Target, dynein light chain roadblock from Bilateria: MIGPVTSQEVEETLKRIQSHKGVVGTIVVNNEGIPVKSTLDNTTTVQYAGLMSQLADKARSVVRDLDPSNDMTFLRVRSKKHEIMVAPDKDFILIVIQNPTD

Starting binder, a nanobody (VHH) of 124 residues: EVQLLESGGGEVQPGGSLRLSCAASGFTFSDSVLSWYRQAPGKQREWVSTIYVTSITNYAESVKGRFTISRDNAKNTLYLQMSSLRAEDTAVYYCAKLAPGRLGPDTPDEYDYWGQGTLVTVKP

Co-folded model of the target and the binder:
Amino acid sequence: MIGPVTSQEVEETLKRIQSHKGVVGTIVVNNEGIPVKSTLDNTTTVQYAGLMSQLADKARSVVRDLDPSNDMTFLRVRSKKHEIMVAPDKDFILIVIQNPTD
Amino acid sequence: EVQLLESGGGEVQPGGSLRLSCAASGFTFSDSVLSWYRQAPGKQREWVSTIYVTSITNYAESVKGRFTISRDNAKNTLYLQMSSLRAEDTAVYYCAKLAPGRLGPDTPDEYDYWGQGTLVTVKP
């Protein structure tokens, strides 16, 4: 079980990321697609986690299909209102939502 | 029905302190992103501070180091501790709840519920 120490490390990572200018939300999703930590309300968390996890899975497959020796390290999607970064880690996926910066 | 009720405003000398409270009901307080805004006479509402579900906080640059946002989930109450108050802090202060599915914190249109406000006056 990922216990209190791992949970505290996740919280410190969320705090550090959330302190960056323009970051408006951070979500951690486990291997099973379940949000385990989020700075956002549950409705927003479930909506983003589900959709972005599915998109990231497809993007990972595309990278692997193009070069089987390669691995996606992050996915960044910029829209009119936001930029969403999805970064796989060993045991989870990190989703960071931010205002677009230019 | 969602309700937000601010209290604790009043008159204070420059350099003084006040603590604002926002009593909340009608929604799951612990699952909400909450903010303080303020509006000075003749000006637009200005974002002051946000507290996230995880109790991580962000502040407008003009209040950073002087104001502290906090929440008490057991009491369904949001707080703003203000210190080192200045004349420019004079405003009506509002608490606000971010709408589900929306992202803020400094965009007032993303908030679905607002309190009626509490007046803070910092004497010249």

The site centred on the target's T39–D41 loop, flanked by one helix bearing E11, K15 and Q18 and another running from N42. The binder's CDR1 and CDR2 met the loop, while CDR3 reached toward target V24, Y48, H82 and I97. Residues are numbered sequentially along each chain, not by an antibody scheme. Nothing was measured in a laboratory: all structures were predicted, and each effect was judged from the computed interface.

The first step made G101→D in CDR3, where the glycine backbone hydrogen-bonded to target T44. The mutation was predicted to be deleterious, so the starting sequence remained the working design. The variant could not be placed reliably, possibly because the loop needed glycine's small size or flexibility.

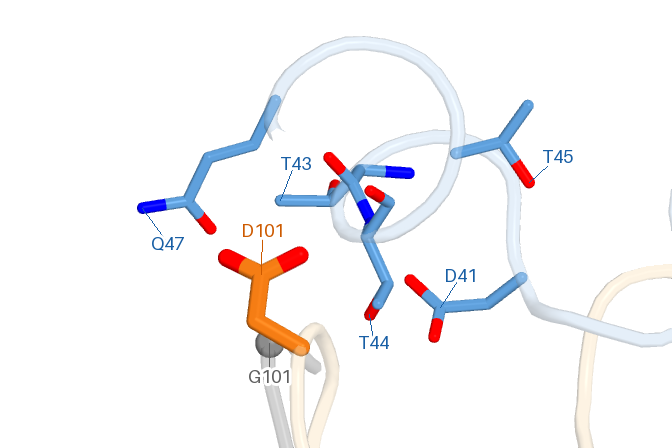
G101→D overlaid on the earlier pose, with the old residue gray, the new one orange, and target residues including T43, T44 and Q47 blue. Only one of the repeated predictions is pictured each time, with dashes for its possible hydrogen bonds; the text counts only contacts that most of the models share.

P105→F replaced a CDR3 proline that rested against target V24. It scored below the working design. The binding geometry became uncertain; proline's restraint on the backbone may have helped shape the loop.

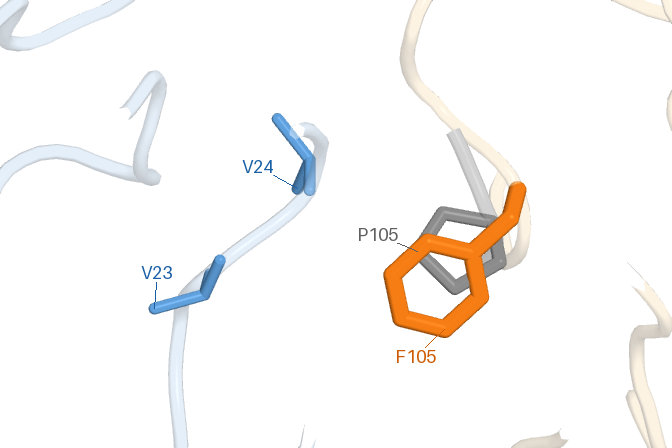
P105→F beside target V23 and V24.

In CDR2, T54→R changed a residue touching target T39. This was predicted to be beneficial and was carried forward. The arginine reached target E11 and K37, forming a salt bridge with E11 and a hydrogen bond to the target's S38 backbone. These gains apparently outweighed the nearby positive charge of K37.

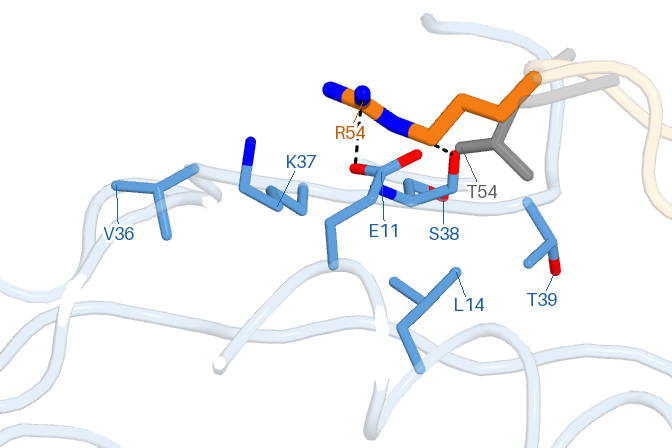
T54→R with target E11, K37, S38 and T39.

I56→V shortened a CDR2 side chain then lying against target K15, Q18 and T39. The variant scored above the working design and replaced it. Valine kept the contacts with K15 and Q18 and gave up T39. It may have fitted the helix more comfortably, although no new contact explained the gain.

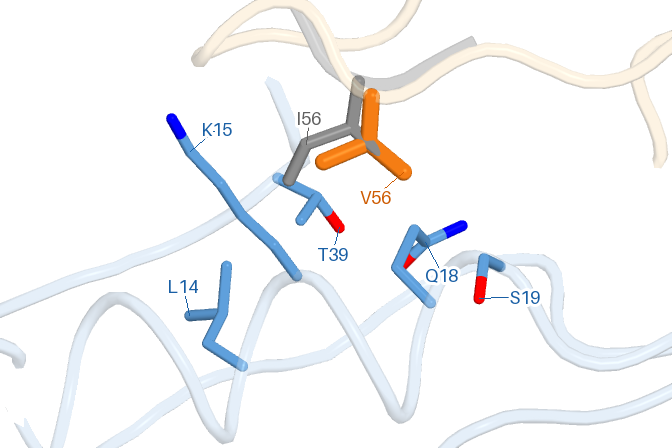
I56→V near target K15, Q18 and T39.

V33→I enlarged the CDR1 residue that met target L40. The prediction was deleterious, and valine stayed. Isoleucine still touched L40, but binder P100 lost its contact with target T43, suggesting that the extra bulk disturbed the seating of CDR3.

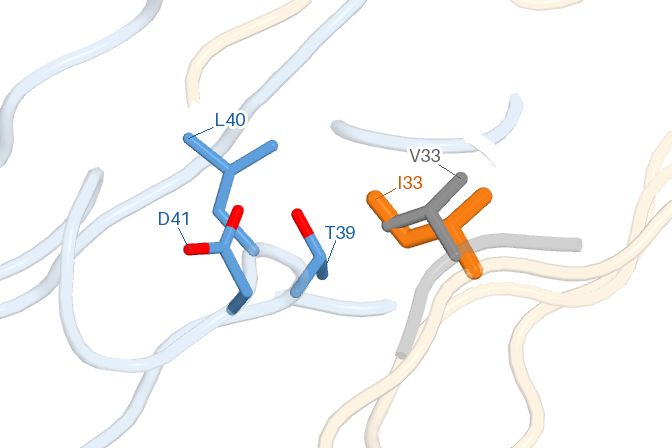
V33→I beside target T39, L40 and D41.

V53→H altered a CDR2 residue that contacted target T39 and L40 and shared a backbone-to-backbone hydrogen bond with T39. It scored far below the working design. No dependable arrangement of the complex emerged, perhaps because a larger, more polar ring did not fit where the backbones met.

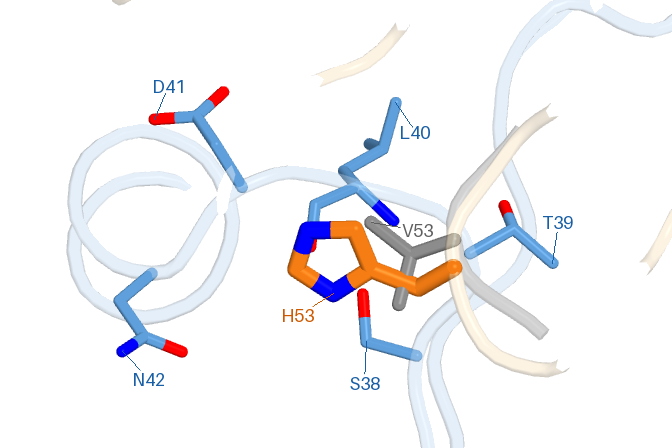
V53→H along target residues S38 to N42.

Next door, Y52→L exchanged a tyrosine lying against target Q18 and T39. The mutation was predicted to be strongly deleterious. The binder's placement became unclear, so the cause could only be inferred: branched leucine may have been a poor substitute for the broad, flat ring.

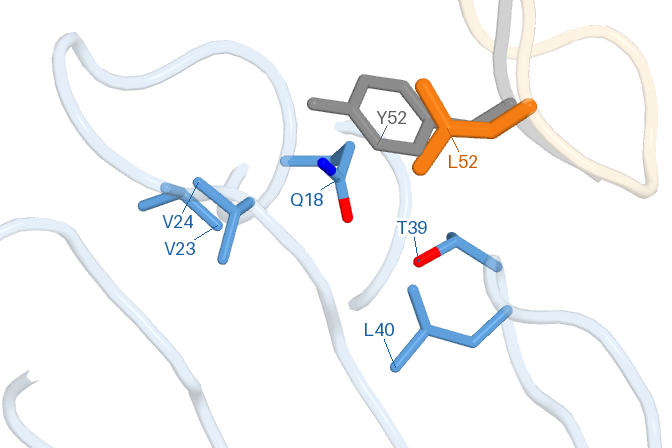
Y52→L with target Q18, V24 and T39.

V53→S put a small polar residue in place of the valine on target T39 and L40. The result fell far below the working design, with no reliable pose. Serine and histidine could both in principle make the backbone hydrogen bond, so valine's compact, hydrophobic side chain probably mattered in itself.

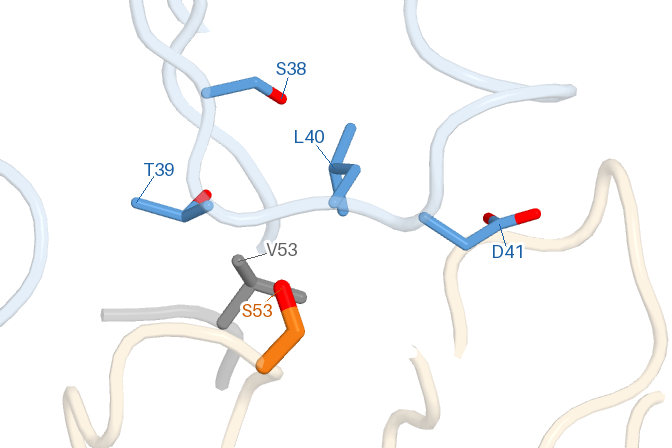
V53→S beside target T39 and L40.

R54→Y replaced the arginine that paired with target E11 and bonded to the S38 backbone. Its predicted effect was strongly deleterious, and the variant's position on the target was unresolved. Tyrosine offered bulk, but presumably lacked the necessary charge and flexible reach.

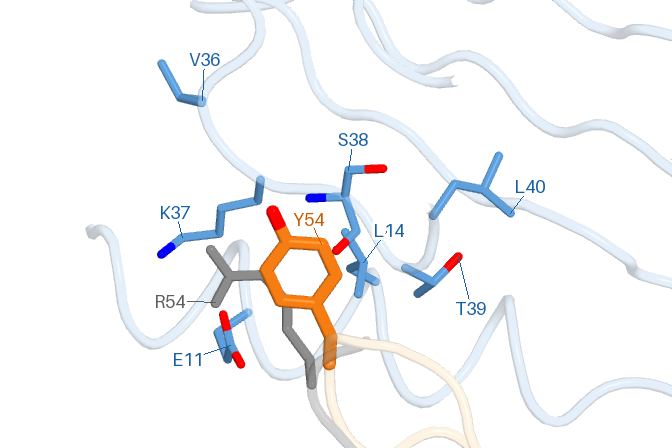
R54→Y overlaid on the earlier pose, with target E11, K37 and S38.

G104→D added a side chain to a CDR3 glycine that only grazed target V24 and H82. It was predicted to be beneficial and joined R54 and V56 in the working design. The aspartate hydrogen-bonded to H82, while binder Y52, L103 and P105 all lost contact with target V24. The new polar bond appeared to be worth more than that packing.

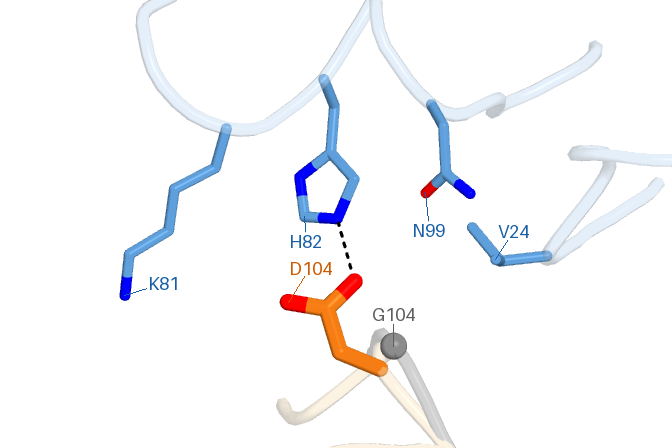
G104→D among target V24, K81, H82 and N99.

R54→S cut back the side chain extending to target E11, K37 and S38. The variant scored far below the working design. Serine touched only target T39, and losing both the salt bridge and the hydrogen bond was the likely cost.

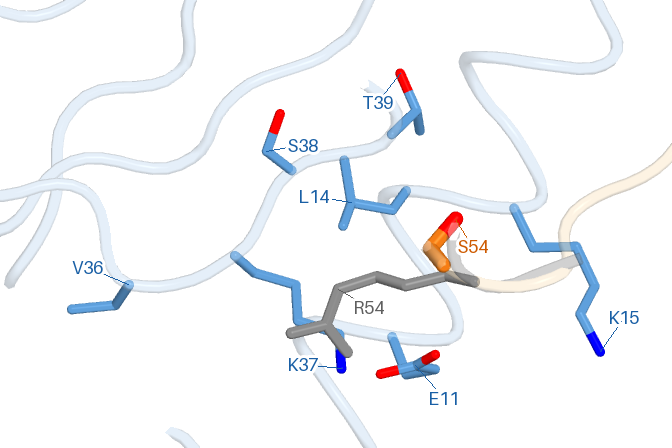
R54→S with target E11, K37, S38 and T39.

D104→S exchanged the carboxylate bonded to target H82 for a hydroxyl. This was predicted to be strongly deleterious. Serine merely brushed H82, and renewed contact between binder Y52 and target V24 did not compensate, which supported a role for the aspartate's hydrogen bond.

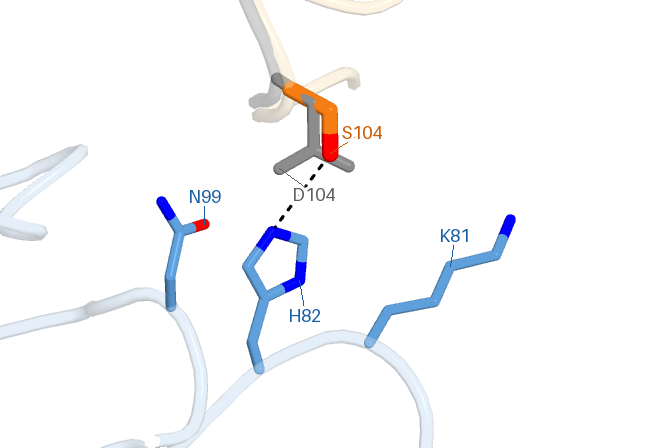
D104→S near target K81, H82 and N99.

R54→E reversed the charge of the residue paired with target E11. It scored below the working design. Glutamate lay against target L14 and close to E11, where repulsion was expected. The loss was nevertheless smaller than with serine or tyrosine, so charge alone did not explain the order; the L14 contact may have offset some of it.

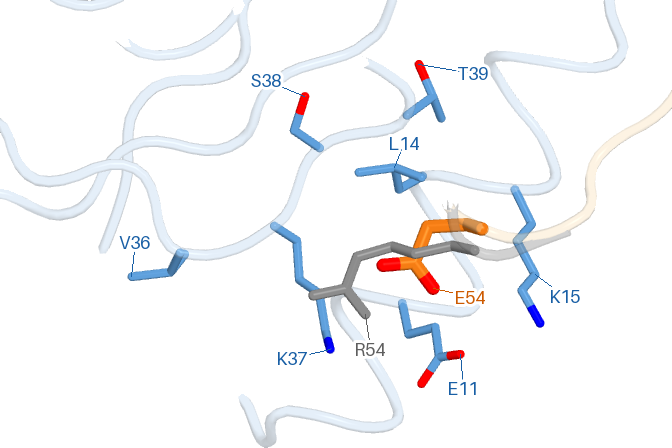
R54→E with target E11, L14 and K37.

R54→T restored the original residue in place of the arginine engaging target E11 and S38. The reversion came out far below the working design. Threonine returned to target T39 without either polar interaction, suggesting that these still mattered with V56 and D104 in the binder.

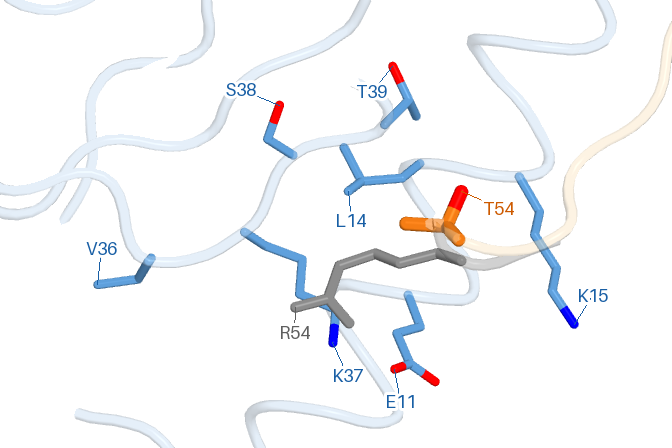
R54→T with target E11, S38 and T39.

G101→D was then applied to the updated working design, whose glycine still bonded to target T44. The prediction was strongly deleterious. The backbone hydrogen bond survived, so the contacts did not account for the loss. As before, aspartate may have strained or crowded the loop.

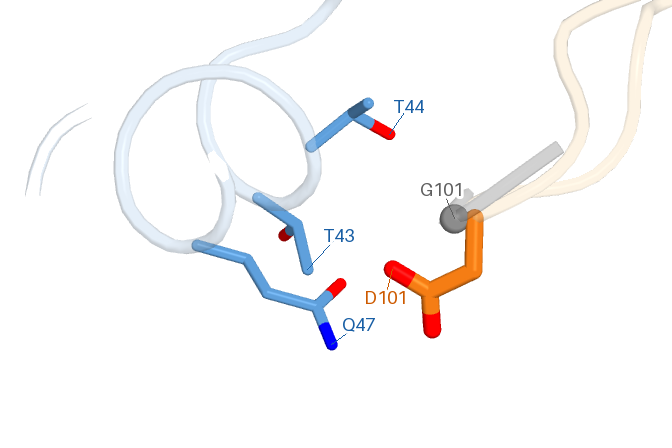
G101→D beside target T43, T44 and Q47.

R102→S removed a CDR3 positive charge that sat near the like charge of target K81. It scored far below the working design. Serine made only marginal contact with target T44. Relieving repulsion would ordinarily help, and the contacts left this result unexplained.

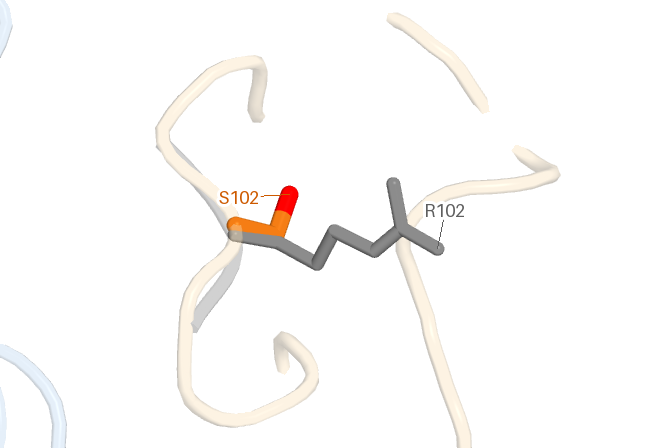
R102→S, with no target residue near enough to be drawn.

L103→F enlarged the CDR3 leucine nestled among target L40, Y48, H82 and I97. The mutation was predicted to be strongly deleterious. Phenylalanine kept those neighbours and added target V24 and T44, but binder P100 came away from target T43. The ring may have been too large to fit without shifting the loop.

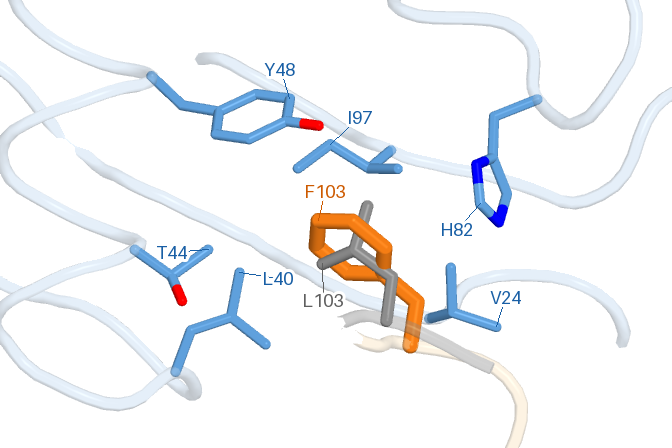
L103→F among target V24, L40, T44, Y48, H82 and I97.

L103→Q substituted a polar amide for the same leucine, with its largely hydrophobic surroundings. The variant scored far below the working design and could not be positioned with confidence. Burying an amide there probably cost more in lost hydration than it returned.

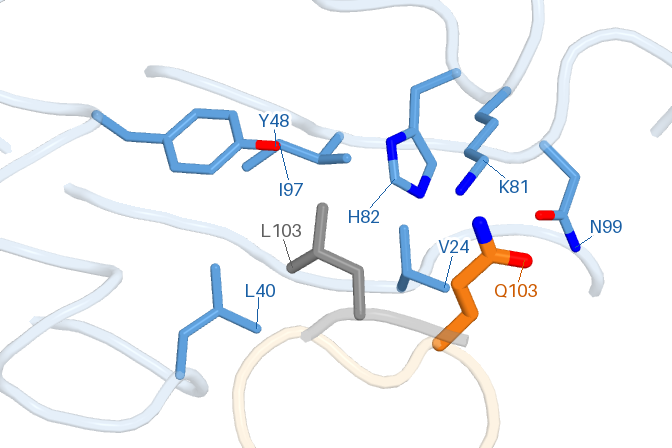
L103→Q with target L40, Y48, H82 and I97.

The best design overall carried T54→R + I56→V + G104→D. It scored far above the starting binder, and its interface was predicted with moderate confidence.

Final sequence: EVQLLESGGGEVQPGGSLRLSCAASGFTFSDSVLSWYRQAPGKQREWVSTIYVRSVTNYAESVKGRFTISRDNAKNTLYLQMSSLRAEDTAVYYCAKLAPGRLDPDTPDEYDYWGQGTLVTVKP

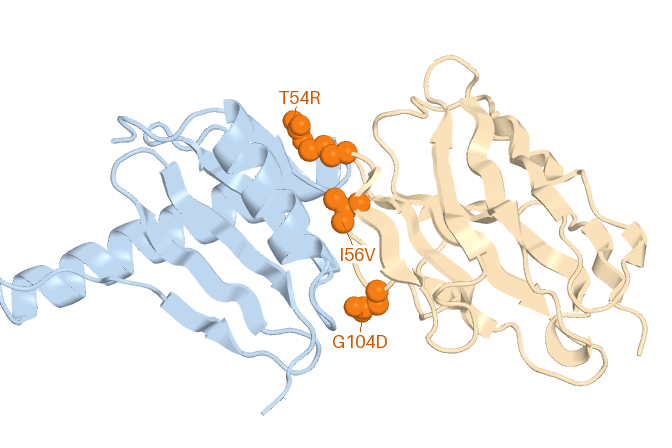
The final complex, with the target pale blue, the binder pale orange, and the side chains that differ from the start as orange spheres.

The predictions favored a binder with closely fitted packing and two polar anchors. The anchors were a long, positive side chain at binder position 54, reaching target E11 and the S38 backbone, and an aspartate at 104, bonding to target H82. Around target Q18, T39 and L40, they favored the binder's aromatic Y52 and compact, hydrophobic V33 and V53, with valine preferred to isoleucine at 56 against the helix. In CDR3 they favored leucine at 103 for the patch formed by target L40, Y48, H82 and I97, together with binder G101, P105 and, for reasons unclear, R102.

The changes they disfavored in the binder were extra bulk at 33 or 103, polar replacements at 53 or 103, loss of the ring at 52, aspartate at 101, phenylalanine at 105, and loss of the charged side chains at 54, 102 or 104. At this site, a side chain of suitable size and chemistry appeared to count for more than one that simply touched more of the target.